Student: The target is a muconolactone delta-isomerase family protein from Flammeovirgaceae: MNYYMVDINLHREQSQNFKELIPKQKSFFHRLMHEGKILDYALSLDKSKIWISFSARSEKEVSDIISKFPLIDFFEVDVHPLAFQNRMNVLIPKVSLN

The starting design is an 85-residue minibinder: MVKLLLRGLTREEAWRASRAIRRVPRELGSGDDPAPLLIQFPRKVGRLRNLVVKIWTDRSPEEAREIVRRALREAGIDVPIRIVN

Structure prediction before any mutation:
């Protein structure tokens, strides 16, 4: 498995088509997270940039996934292979509280 | 994999180029299967932009370049395209 940071500039529009694609894009991200393909993603405060952490077998796999994004026509994409990625884990206690 | 560098695009040309190139994967692919491709917008200093196009195709780099050049010209874009490593 390899790790990739995907940098996206999002070109927002006021069109109904764009607005209808947003929930589809969110659903697509959530499915990819369930599949373990996206580890996390973040949206900038001004909503113009998205950063996505990918886990994939190859850059070709990342390309295949990105090409299917509902909002692909509104994305400027850049893909950066990573040497490593360190993540903070949230520990959940396993012991019963009463 | 064929890697192409498109140089000297305006921001508008880069958008039109990316959309035009995404429409030709069947011609770059095998049979009815489109070639996987990735269009990257590297950060650029200055007013003009480059695009990097990575294409997983069995076509030669020269054939892939000419297919892309034709798609760009149909979109009104005529910029240098280099085959790169």
């Amino acid at each position: 498995m390899n790790y990739y940071m995907v940098d996206i500039n999002l070109h927002r529009e006021q069109s109904q088509n764009f607005k209808e694609l947003i929930p589809k894009q969110k659903s697509f991200f959530h499915r990819l997270m369930h599949e373990g393909k996206i580890l996390d993603y973040a949206l900038s405060l001004d909503k113009s940039k998205i950063w996505i952490s990918f886990s994939a077998r190859s850059e070709k796999e990342v390309s295949d996934i990105i090409s299917k994004f509902p909002l692909i026509d509104f994305f400027e994409v850049d893909v950066h292979p990573l040497a490593f990625q360190n993540r903070m884990n949230v520990l959940i206690p396993k012991v019963s509280l009463n | 994999m064929v890697k192409l560098l498109l140089r000297g695009l305006t921001r508008e040309e880069a958008w039109r180029a990316s959309r035009a190139i995404r429409r030709v994967p069947r011609e770059l692919g095998s049979g009815d299967d489109p070639a996987p491709l990735l269009i990257q917008f590297p950060r650029k200093v200055g007013r003009l932009r480059n695009l990097v196009v990575k294409i997983w195709t069995d076509r030669s780099p020269e054939e892939a370049r000419e297919i892309v050049r034709r798609a760009l010209r149909e979109a009104g874009i005529d910029v240098p395209i280099r085959i790169v490593n």

Where do they meet?

Tutor: The site spans the target's helical residues E59, K60, S63, D64, S67, I72 and D73, its strand residues N9 and F75 through V79, and H11 in a loop. Every structure and binding outcome here is computed, not measured.

Student: The binder's P36, in its second strand, rests against target K60 and D64. What is the expected outcome of P36H?

Tutor: Probably much improved binding, so this mutant becomes the current lead. Histidine keeps both contacts and adds a hydrogen bond to D64, which proline cannot donate and which may explain the gain.

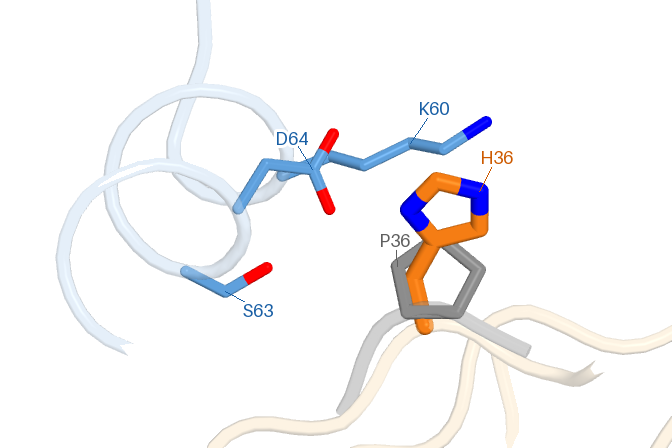
P36H beside target K60, S63 and D64, with the old side chain gray, the new one orange and target residues blue. Here and below, any dashes link polar atoms that lie close in one sampled model; the description keeps to bonds found in a majority of the models.

Student: The binder's loop residue F41 lies against target E76 and pairs backbones with V77. Does F41R outperform the current lead?

Tutor: No, it is predicted to underperform badly, with no reliable pose. A flexible, charged chain may be a poor substitute for the ring, even near acidic residues.

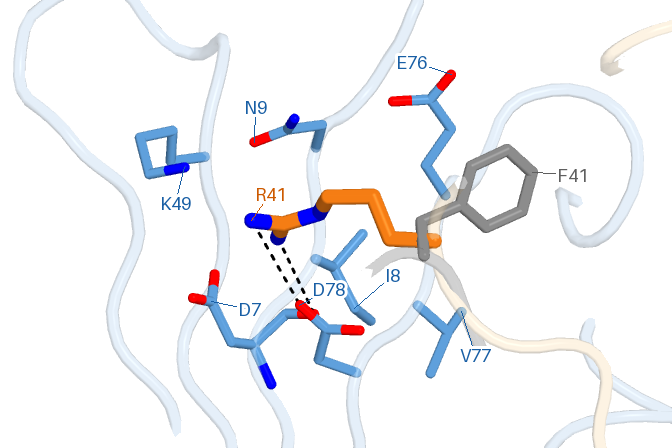
F41R with target residues including E76, V77 and D78.

Student: Q40, in the second strand, hydrogen-bonds to target D78 and the V79 backbone. How would Q40N change the interaction?

Tutor: It likely wouldn't, so the current lead stays. The shorter amide only packs against D78 but keeps the bond to V79, which may be enough.

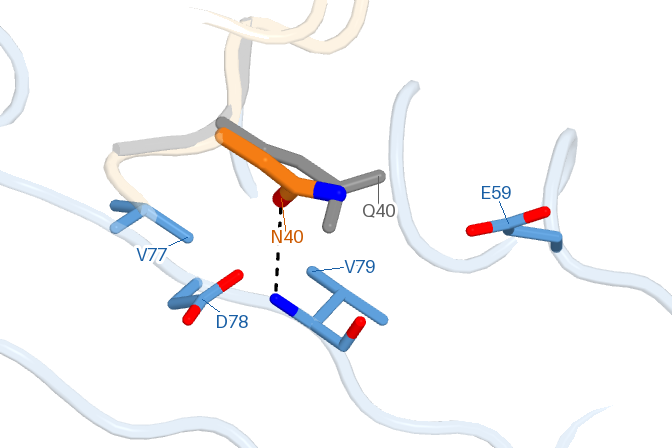
Q40N near target E59, V77, D78 and V79.

Student: R19, on the first helix, only grazes target D73 in the current lead. How does R19Y alter things?

Tutor: The predicted interaction is greatly diminished, and no convincing pose emerges. So light a contact hardly explains that, though positive charge may matter near D73.

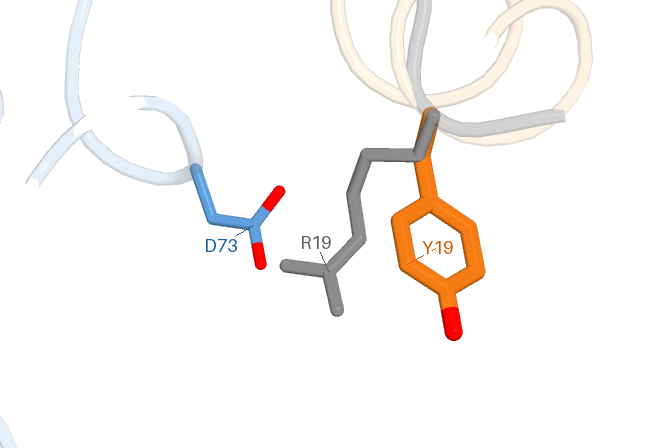
R19Y overlaid on the earlier pose, beside target D73.

Student: The loop residue P42 brushes target D78. What would you expect from P42A?

Tutor: Expect weaker binding. Alanine makes no lasting target contact, and the loop may miss proline's stiffness next to F41.

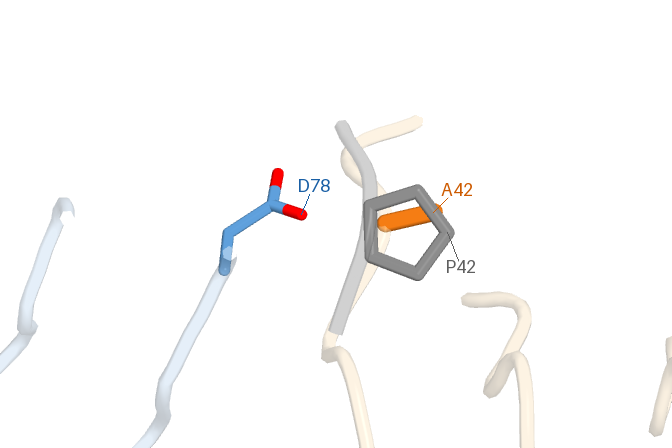
P42A near target D78.

Student: Take both loop residues, with their contacts to target E76, V77 and D78. Does F41T with P42E lose affinity?

Tutor: Yes, predicted affinity falls sharply. T41 makes backbone bonds to V77 and D78 but stops packing on E76, and E42 finds no steady partner. Binder W15 also loses contacts, and R22 its salt bridge to target D73. Neither substitution can be singled out.

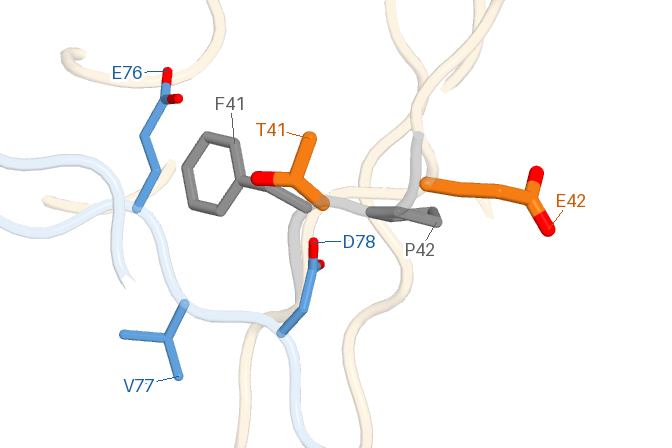
F41T and P42E near target E76, V77 and D78.

Student: Back at Q40, bonded to target D78 and V79, what is the expected outcome of Q40E?

Tutor: Probably diminished binding. Glutamate holds no steady contact, and binder K54 and W56 lose some packing on the target helix. It lacks the amide's hydrogen-bond donor, and D78 plausibly repels it.

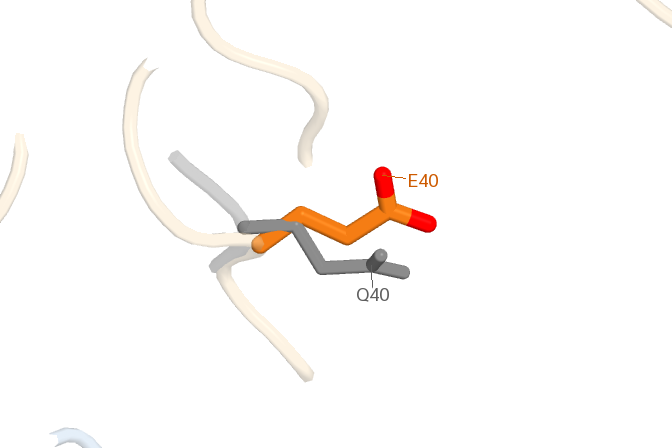
Q40E with the old binder overlaid on the new pose and no target residue close enough to draw.

Student: R19 grazes target D73, and the strand residue L37 grazes S63. Does R19N with L37I outperform the current lead?

Tutor: No, it is predicted to do far worse, without a trustworthy pose. That fits a need for arginine at 19, but isoleucine could also be responsible.

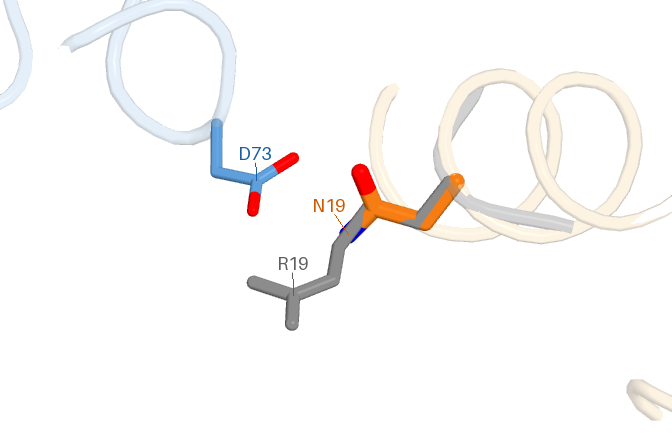
R19N overlaid on the earlier pose, beside target D73.

Student: How would F41N change the interaction, given the ring's place against target E76 and the backbone pairing with V77?

Tutor: It would be expected to weaken it greatly. Asparagine keeps both contacts, so they don't explain the drop. Perhaps phenylalanine's nonpolar bulk supports the loop.

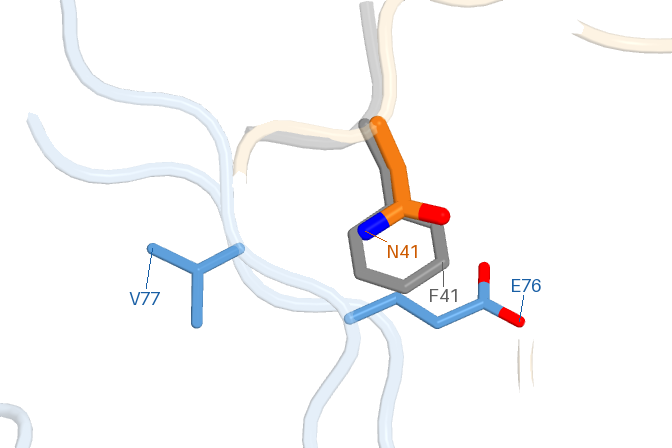
F41N beside target E76 and V77.

Student: K54, in the third strand, packs against target E59 and forms a salt bridge with it, while R19 skims D73. How does R19H with K54L alter the interaction?

Tutor: It is greatly diminished in the prediction. H19 packs on D73 and bonds to its backbone, but L54 gives up E59 and just brushes S63. Removing two positive charges facing an acidic surface may be the cost, though their shares are unknown.

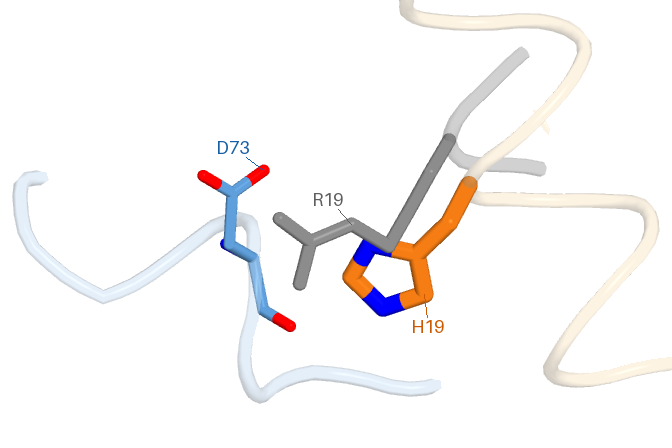
R19H beside target D73.

Student: W15, on the first helix, covers target H11 and D73 through E76. What would you expect from W15N?

Tutor: Expect stronger binding, making this the current lead. Asparagine touches less of the target but hydrogen-bonds to H11 and E76. A small amide may suit those polar partners better than a bulky ring.

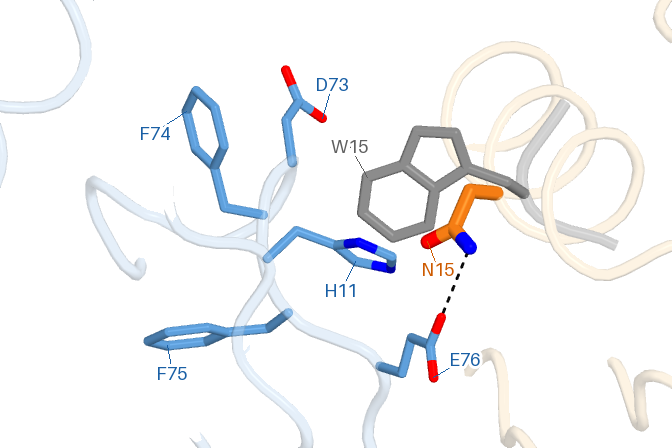
W15N beside target H11 and D73 through E76.

Student: H36 touches target K60 and bonds to D64, and Q40 bonds to D78 and V79. Does H36V with Q40N lose affinity?

Tutor: No, it gains predicted affinity, and both substitutions enter the current lead. Valine packs against K60, S63 and D64, so the hydrogen bond there appears dispensable. N40 rests on D78 and keeps the V79 bond. Q40N alone made little difference earlier, which points toward valine, although that was in a different lead.

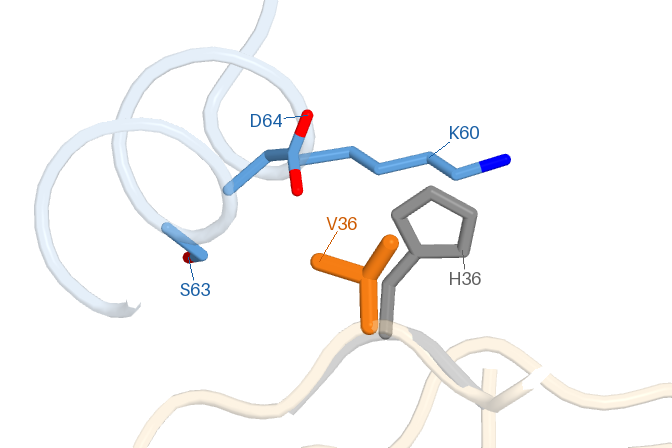
H36V beside target K60, S63 and D64.

Student: V36 now sits on those three residues, and R22, on the first helix, leans on target I72. What is the expected outcome of R22K with V36S?

Tutor: Probably much diminished binding. Serine hydrogen-bonds to K60 and D64 but packs only on K60, lysine scarcely reaches I72, and binder N15 loses target E76. The new bonds seem not to repay what the pair gives up.

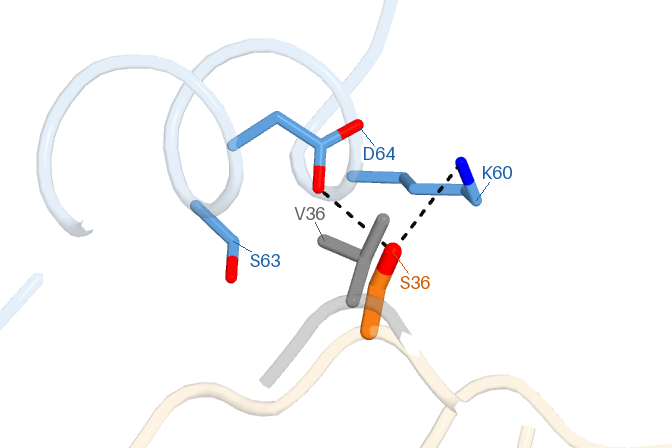
V36S beside target K60, S63 and D64.

Student: L37 skims target S63, and its neighbor L38 nestles against E59 and V79. Does L37S with L38N outperform the current lead?

Tutor: No, it is predicted to fall far short. S37 still skims S63, while N38 leaves E59 and V79 for S63. Two polar replacements may cost hydrophobic packing, at the interface or within the binder.

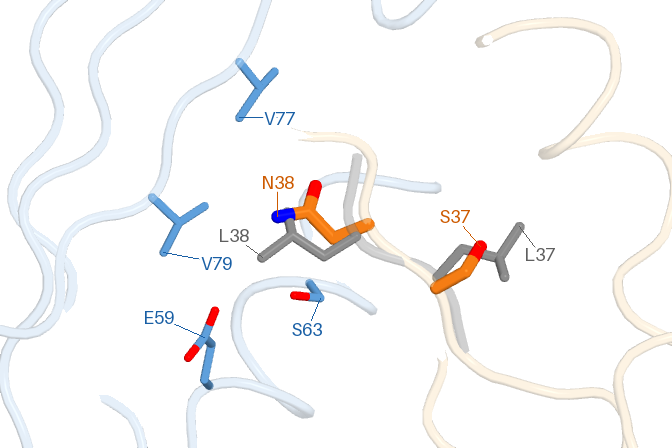
L37S and L38N near target E59, S63, V77 and V79.

Student: How would L38M change the interaction at that spot against target E59 and V79?

Tutor: It likely wouldn't change its strength, so leucine stays. Methionine keeps V79 and trades E59 for S63 and I66, suggesting that another sizable nonpolar chain can serve.

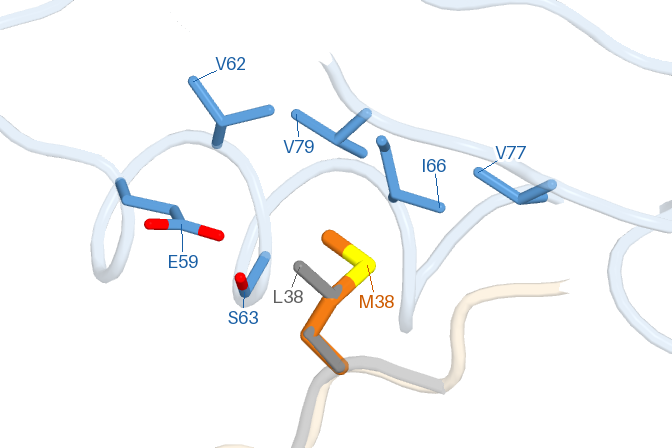
L38M among target residues including E59, S63, I66 and V79.

Student: Binder R11, on the first helix, forms a salt bridge with target E76, and N40 holds D78 and V79. How does R11Y with N40S alter the interaction?

Tutor: The modelled interaction is far weaker, and the binder shifts. Y11 only brushes target E13, and S40 makes glancing contacts around F75 to V77. Both original attachments vanish, so either loss could be responsible.

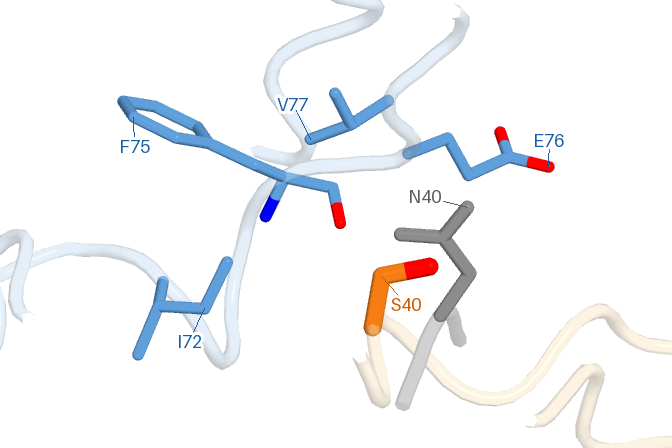
N40S near target I72, F75, E76 and V77, with the old binder overlaid on the new pose.

Student: F41 still lies on target E76 and pairs with V77. What would you expect from F41Y?

Tutor: Expect much weaker binding. The binder slides, pairing Y41's backbone with target F75 instead, and binder R11 and N15 lose E76. Even an added hydroxyl seems poorly accommodated in the original arrangement.

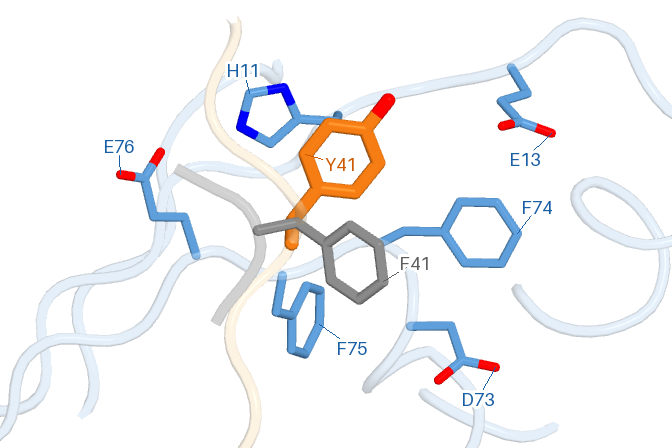
F41Y near target H11, F74, F75 and E76, with the old binder overlaid on the new pose.

Student: R69, on the binder's second helix, has no lasting target contact. Does R69E lose affinity?

Tutor: No, predicted affinity is about preserved, and the current lead stays. Glutamate makes no steady contact either, so the charge reversal is probably too remote to matter.

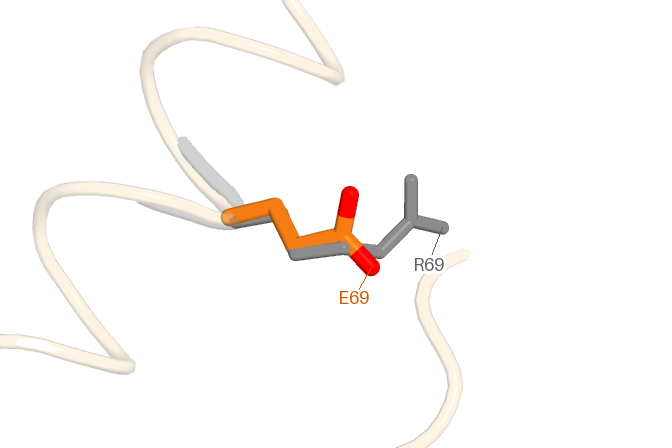
R69E, with no target residue close enough to draw.

Student: Which design comes out best overall?

Tutor: The one carrying W15N, P36V and Q40N, which has a confidently modelled interface and is predicted to bind far better than the start: MVKLLLRGLTREEANRASRAIRRVPRELGSGDDPAVLLINFPRKVGRLRNLVVKIWTDRSPEEAREIVRRALREAGIDVPIRIVN

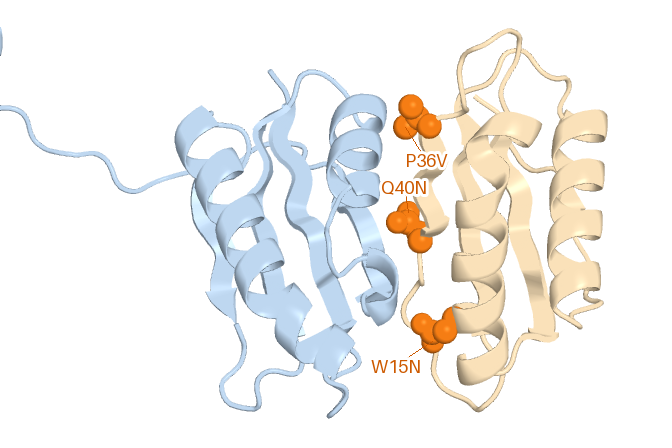
The final complex, with the target pale blue, the binder pale orange and side chains that differ from the start as orange spheres.

Student: So what does this target want from a binder?

Tutor: Along the target's strand, the predictions favor phenylalanine at binder position 41, pairing backbones with V77, followed by proline at 42. They favor a neutral amide at 40 for the V79 backbone, and asparagine at 15 for H11 and E76. Against the target's helix, they favor compact valine at 36 and leucine or methionine at 38, with W56 alongside, though that residue is never varied.

They also favor keeping binder R11, R19 and K54 facing target E76, D73 and E59, and R22 on I72, although only R19 is changed on its own. They argue against replacing F41, even with tyrosine, putting an acid at 40, or making 37 and 38 both polar. Extra hydrogen bonds alone are no guarantee of better predicted binding.